Recognition of an archaeal HPr by an antibody Fv

The starting design was an antibody Fv modelled against archaeal HPr, the phosphocarrier protein of the phosphotransferase system.

Target sequence: MKTLKVKVSNRSGLHARPAAVFVQTARKFKSRITVRKLDKAADSKNILQLLALGVDMGDEIEIVAEGPDEEEAIAELGKLLTEVLPSIDK

Starting design: VH: EVQLVQSGAEVKKPGSSVKVSCKASGYTFSDSDISWVRQAPGQGLEWMGVILPFAGYTNYAQKFQGRVTITADESTSTAYMELSSLRSEDTAVYYCARIPDDYDTVLAYWGQGTLVTVSS VL: NFMLTQPHSVSESPGKTVTISCTRSSGDFGWLNFQWYQQRPGSAPTTVIYENNKRPSGVPDRFSGSIDSSSNSASLTISGLKTEDEADYYCQSFDTSKIAFVFGGGTKLTVL

Residues are numbered sequentially along each chain, with HC and LC marking the antibody's heavy and light chains. The Fv sat over a largely nonpolar helical stretch of HPr. HC L52, HC I99, LC F94 and LC F101 surrounded target L48, while LC F94, T96 and I99 met target L51. HC Y57 rested on target A52, and LC W31 lay against target A20 and I47. Beside this patch, HC D104 formed a salt bridge with target R27. Every structure and outcome here came from computation, not from experiment. Each step was made on, and compared with, the best design so far, called the reference.

The first step was HC D101E, at an aspartate in CDR-H3 that grazed target N46. With this edit, predicted binding went up, and the variant became the reference. The glutamate also only grazed target N46. Its extra methylene may have placed the same charge more comfortably, but the contacts did not explain the gain.

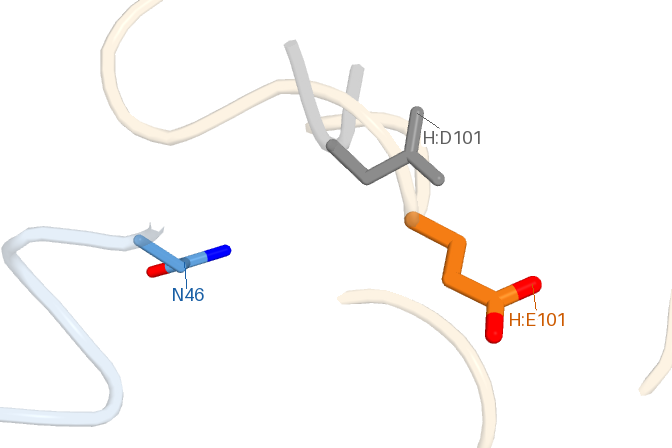
HC D101E beside target N46, with the old side chain gray, the new one orange and the target residue blue. Here and below, any dashes link polar atoms that lie close in one sampled model; the text follows the consensus of the predictions, so the two can differ.

Next came LC N33Y, at an asparagine in CDR-L1 that lightly touched target R27. As far as modelled binding went, the edit was beneficial, and it was carried forward. The tyrosine settled against target Q24, suggesting that the larger side chain reached helical surface that asparagine had left uncovered.

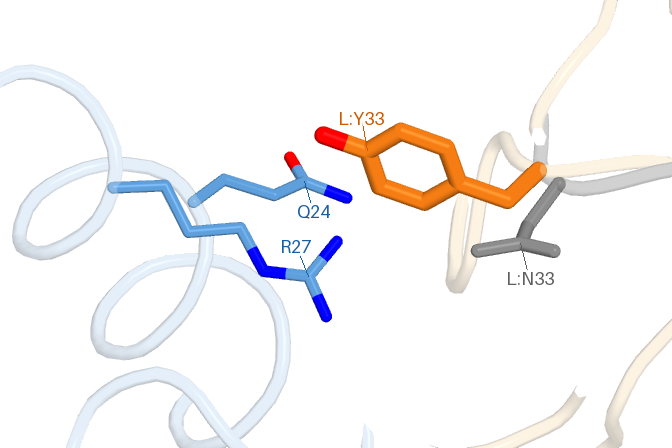
LC N33Y with target Q24 and R27.

The third step combined HC Y57N and LC I99R, whose original residues lay against target A52 and L51, respectively. In models of the complex, the variant bound far less favorably than the reference and was discarded. Both new residues kept those partners. The likely difficulty was chemical, since an amide and a charged group now faced nonpolar side chains, although this step alone could not divide the blame.

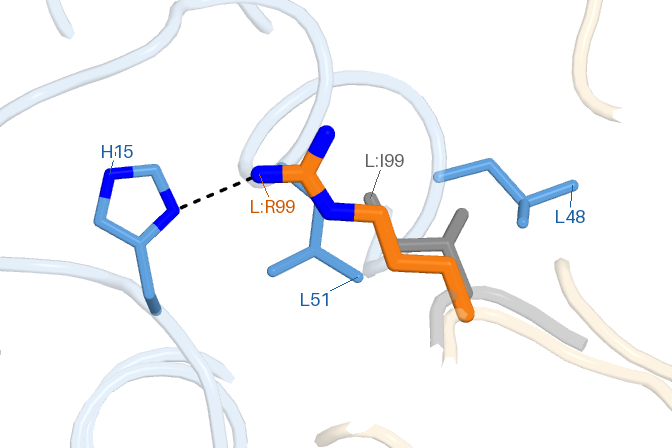
LC I99R with target H15, L48 and L51.

LC I99R was then made alone, replacing the isoleucine against target L51. Given this edit, the variant was expected to fall short of the reference, and the isoleucine stayed. Arginine still met target L51, but LC W31 lost its packing against target A20, V23 and I47. New backbone hydrogen bonds to target N46 and Q24 apparently did not compensate. A long, charged side chain probably fitted poorly beside the leucine and unsettled the neighboring loop.

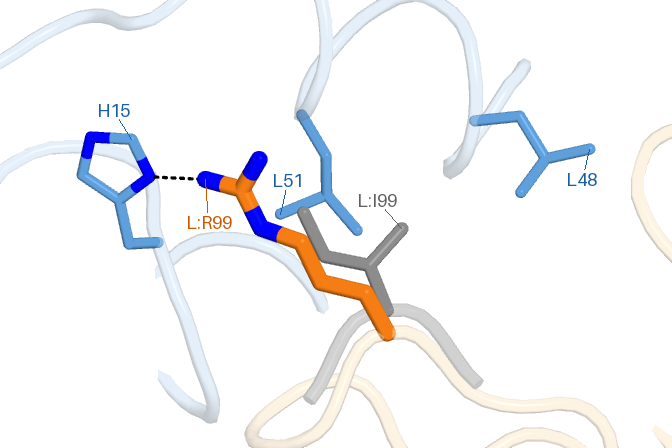
LC I99R beside target H15, L48 and L51.

The fifth step paired HC E101F with LC D28Q. The two acids had been in marginal contact with target N46 and R17, respectively. In short, the prediction was much worse, and neither edit was kept. Phenylalanine merely brushed target N46, glutamine found no stable partner, and HC D104 lost its salt bridge to target R27. Removing two negative charges plausibly weakened attraction to this basic face of HPr, though neither edit was isolated.

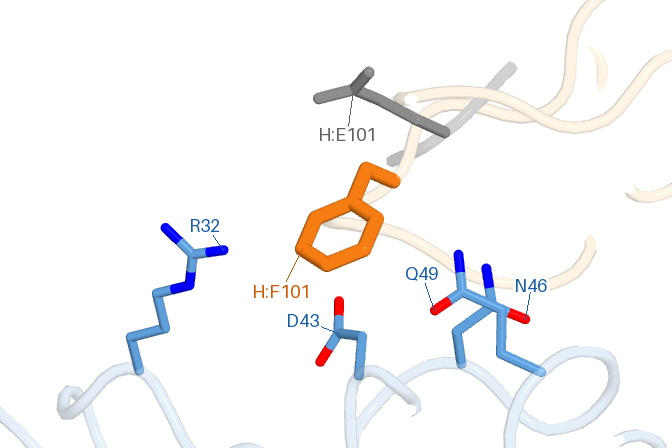
HC E101F with target R32, D43, N46 and Q49.

HC Y57N followed on its own, removing the ring that covered target A52. Once the binder took on this edit, its predicted engagement was impaired, so the tyrosine was retained. Asparagine scarcely reached the alanine, whose methyl group was probably better sheltered by a broad aromatic face. Both edits of the third step had thus been unfavorable separately.

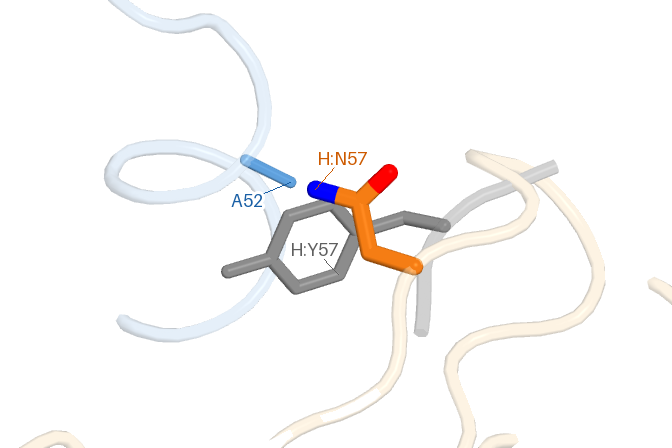
HC Y57N with target A52.

The seventh step joined HC D33L, at an aspartate on the fringe of target L48, with LC I99V, at the isoleucine against target L51. With these edits, computed binding went down, and the reference stood. The new leucine made fuller contact with target L48 and the valine still met target L51, but HC L52 lost its hold on target L48. One nonpolar contact may simply have displaced another, while the shorter valine offered less surface.

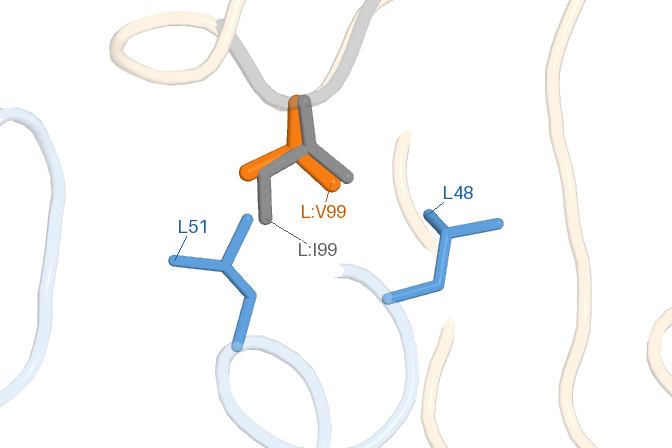
LC I99V with target L48 and L51.

HC D104F and LC T96W came next. Besides pairing with target R27, the aspartate had nestled against target N46 and I47 and hydrogen-bonded to the latter's backbone. The threonine had contacted target A16 and I47 in the reference. For predicted binding, the pair was strongly detrimental and was dropped. The Fv shifted, with phenylalanine against target A20, V23, R27 and I47 and tryptophan against target I47 and L51, while LC W31 and F94 lost contact with target I47. The new rings seemed to displace existing packing without replacing the aspartate's polar bonds.

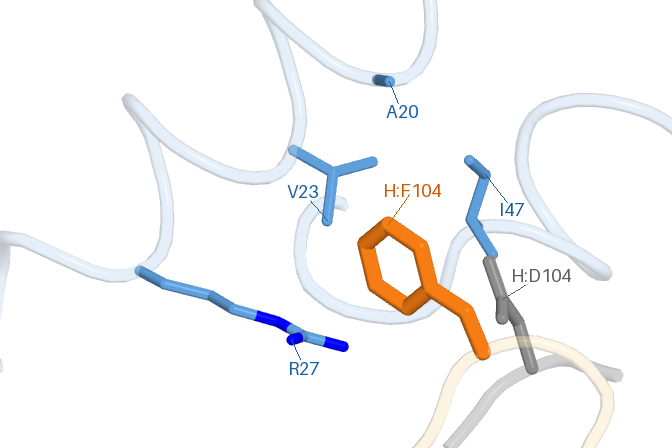
HC D104F with target A20, V23, R27 and I47, the old binder laid onto the new pose.

The ninth step combined HC I99Y, at an isoleucine that by then only skimmed target L48, with HC D104L, at the aspartate linking target R27 and the I47 backbone. The modelled variant bound far less favorably than the reference and was set aside. Its placement on HPr was too uncertain for contacts to be assigned. Leucine could supply neither of the aspartate's polar bonds, and tyrosine may have crowded the loop, but both explanations remained conjecture.

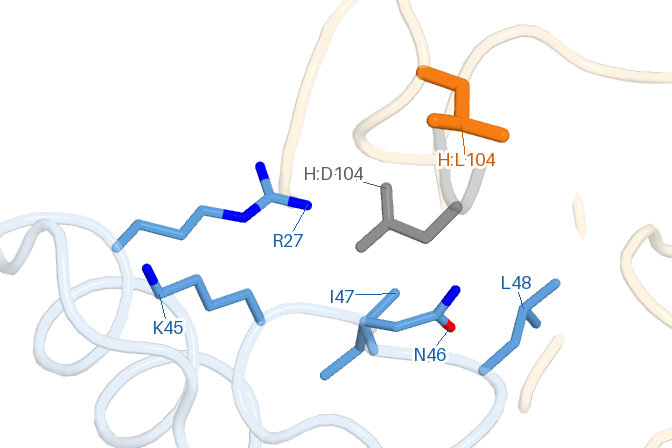
HC D104L with target R27, K45, N46, I47 and L48, the variant laid onto the earlier design's pose.

HC P53L altered a CDR-H2 proline that had no lasting contact with HPr. With this edit, the variant was expected to bind less well than the reference, and it was not adopted. Leucine made no stable contact either. Elsewhere, LC F101 parted from target L48, while LC L32 and Y33 gained contacts with target Q24 and R27, respectively. Proline restricts the backbone, so the effect may have been transmitted through the shape of the loop.

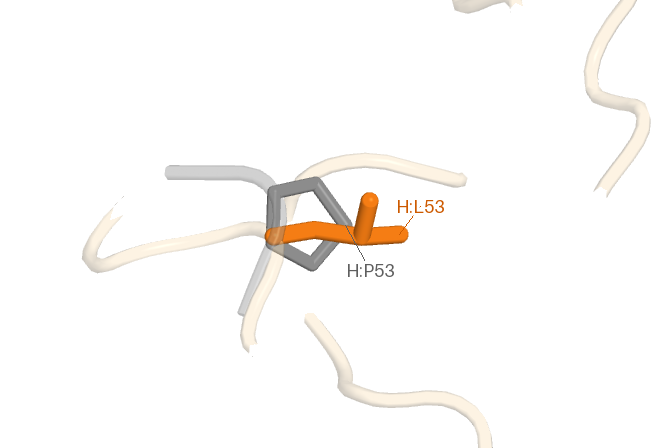
HC P53L, with no target residue near enough to be drawn.

The eleventh step was HC D104Y alone, again at the aspartate bonded to target R27 and the I47 backbone. Put briefly, the computed result was far worse, and the aspartate remained. Tyrosine hydrogen-bonded to target D43 and lay along target K45 and N46, giving up both original polar bonds. Target R27 was also left near the like charge of LC K54. A neutral hydroxyl appeared to be a poor substitute for the carboxylate.

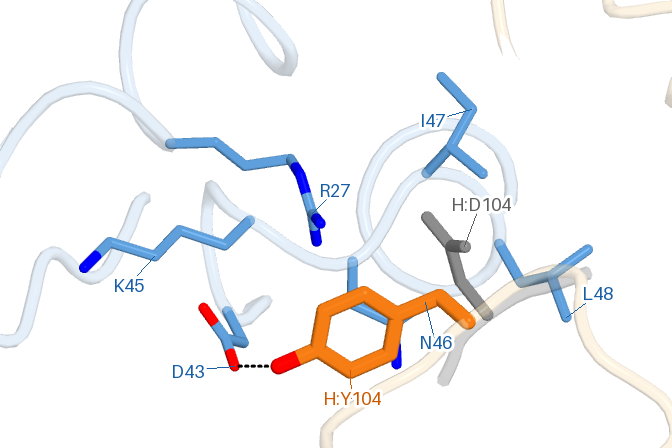
HC D104Y with target R27, D43, K45, N46, I47 and L48.

HC A55S and HC A108D then changed two alanines, in CDR-H2 and CDR-H3, neither of which consistently touched HPr. When the binder took on both, its predicted engagement was enhanced, and this variant became the reference. Neither new residue made steady contact, but HC E101 gained a backbone hydrogen bond with target N46. An adjusted loop shape or the added negative charge might have helped, and neither edit could be credited alone.

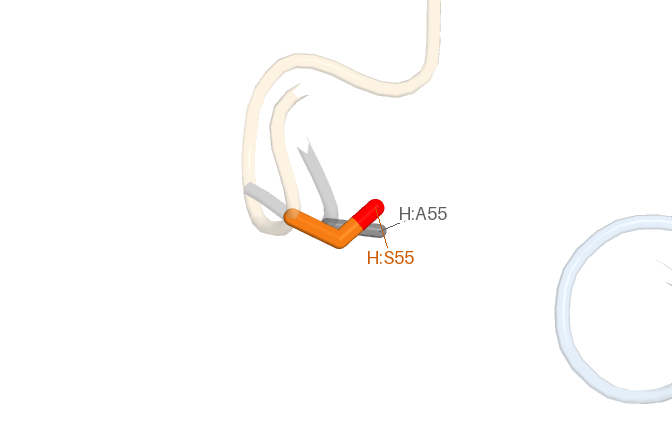
HC A55S, with no target residue within drawing distance.

The thirteenth step paired LC F29D with LC Y33I. The phenylalanine had made a backbone hydrogen bond with target R17, and the tyrosine in this reference only brushed target Q24 and R27. With these edits, predicted binding rose, and both were carried forward. Aspartate lay loosely by target A16, R17 and A20, and isoleucine grazed target R27. Such light contacts explained little, although an acid near the arginine may have improved the match of charges. The two contributions were not separated.

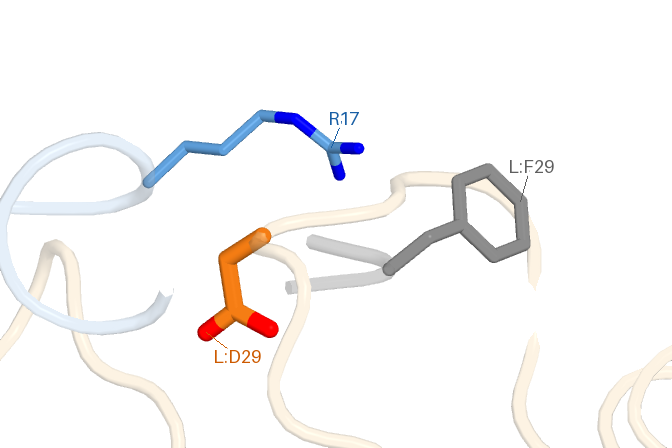
LC F29D with target R17.

LC D29W and LC S97P followed, replacing that aspartate near target A16, R17 and A20 and a serine at the edge of target A16. As far as computed binding went, the pair was highly detrimental, and the reference was unchanged. Proline pressed against target A16, but tryptophan found no steady partner, and LC W31 lost contact with target A20. Lost charge, added bulk or a stiffened CDR-L3 could each have contributed.

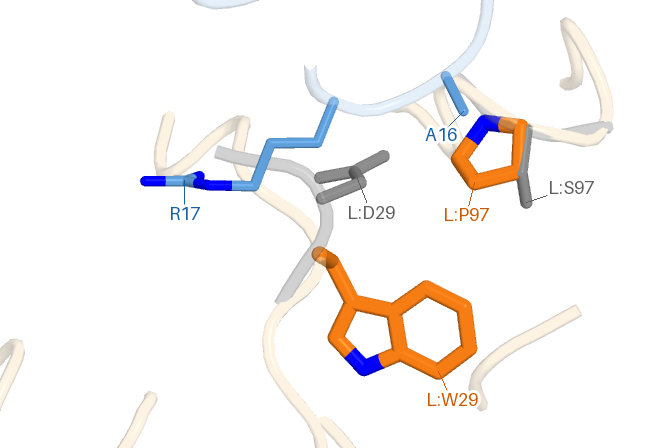
LC S97P and LC D29W with target A16 and R17.

The fifteenth step combined LC D29R, at the same aspartate near target R17, with LC I99L, at the isoleucine against target L51. In the modelled complex, the variant bound much less favorably than the reference and was rejected. Leucine kept the contact with target L51, the new arginine held no stable contact, and LC T96 moved from target A16 to A20. Reversing a charge near target R17 was a plausible cause, though the altered branching at LC 99 could not be excluded.

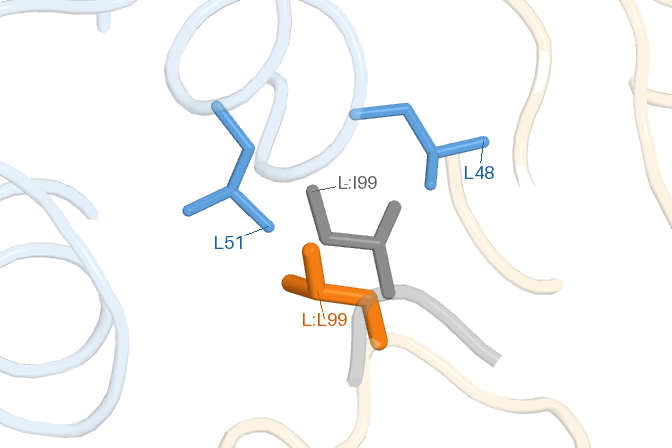
LC I99L with target L48 and L51.

HC Y57S and HC E101S shortened the tyrosine on target A52 and the glutamate that skimmed target N46. Given these edits, the variant was expected to fall short of the reference, and neither was retained. Each serine made only faint contact with the same partner. Reduced cover of target A52 echoed HC Y57N and probably mattered, while the lost charge may have added to the cost.

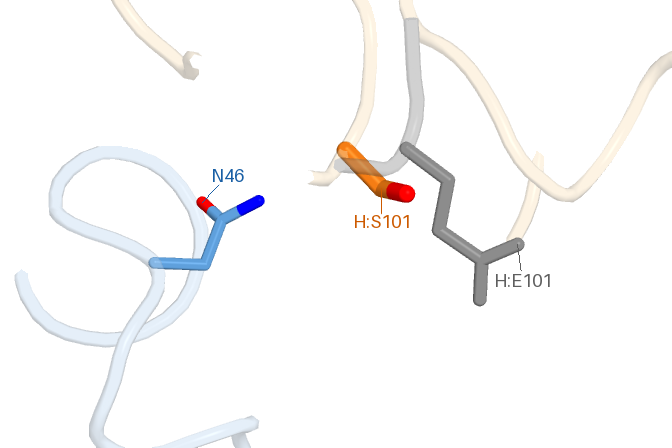
HC E101S with target N46.

The seventeenth step made HC D104F alone, replacing the aspartate that engaged target R27, N46 and I47. In sum, the prediction was far worse, and the edit was discarded. The ring rested against target K45 and N46, with neither the salt bridge nor the backbone hydrogen bond. As with tyrosine, the likeliest reading was that this site needed a small, charged hydrogen-bond acceptor.

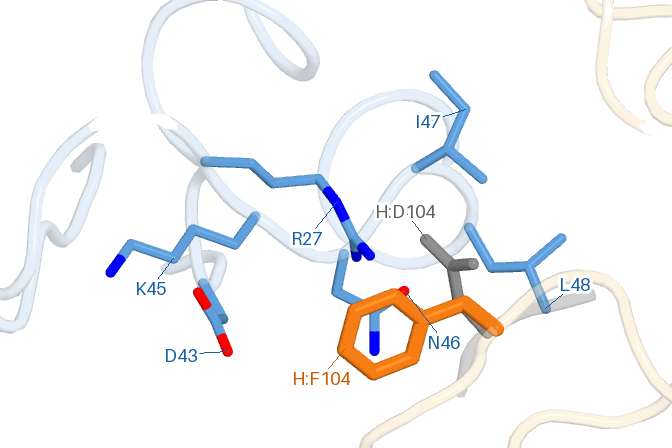
HC D104F with target R27, D43, K45, N46, I47 and L48.

The best design overall came from the thirteenth step. Relative to the start, it carried HC A55S, D101E and A108D together with LC F29D and N33I. It was predicted to bind far better than the starting Fv, through a confidently modelled interface.

Final design: VH: EVQLVQSGAEVKKPGSSVKVSCKASGYTFSDSDISWVRQAPGQGLEWMGVILPFSGYTNYAQKFQGRVTITADESTSTAYMELSSLRSEDTAVYYCARIPEDYDTVLDYWGQGTLVTVSS VL: NFMLTQPHSVSESPGKTVTISCTRSSGDDGWLIFQWYQQRPGSAPTTVIYENNKRPSGVPDRFSGSIDSSSNSASLTISGLKTEDEADYYCQSFDTSKIAFVFGGGTKLTVL

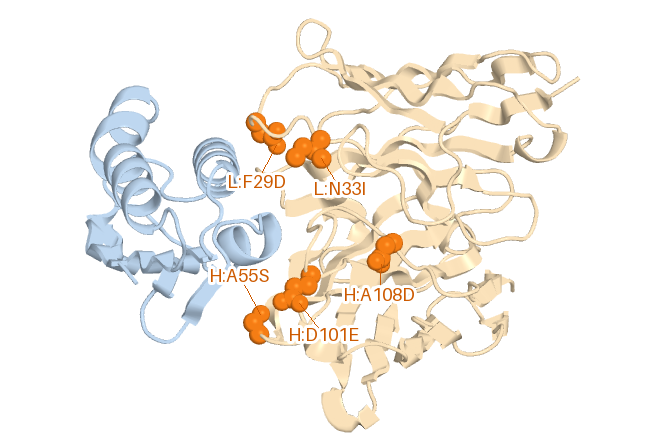
The whole final complex, with the target pale blue, the binder pale orange and the side chains that differ from the start as orange spheres.

Against this HPr, the predictions favored a nonpolar center bordered by acids. In the final model, HC I99, LC F94 and LC F101 enclosed target L48, LC W31 spanned target A20, V23, R27 and I47, and LC T96 hydrogen-bonded to the backbone of target A16. Single edits supported keeping an aromatic ring at HC 57 over target A52, a nonpolar isoleucine at LC 99 against target L51, and proline at HC 53 despite its lack of steady contact.

The clearest preference was for aspartate at HC 104, which served both target R27 and the backbone of target I47. LC E51 also paired with target R27, and LC D28 with target R17. Glutamate was favored over aspartate at HC 101, while support for aspartate at LC 29 and HC 108 came only from paired edits. The predictions argued against trading the interface acids for bulky neutral residues, placing polar or charged groups against target L51 and A52, and probably adding positive charge near target R17.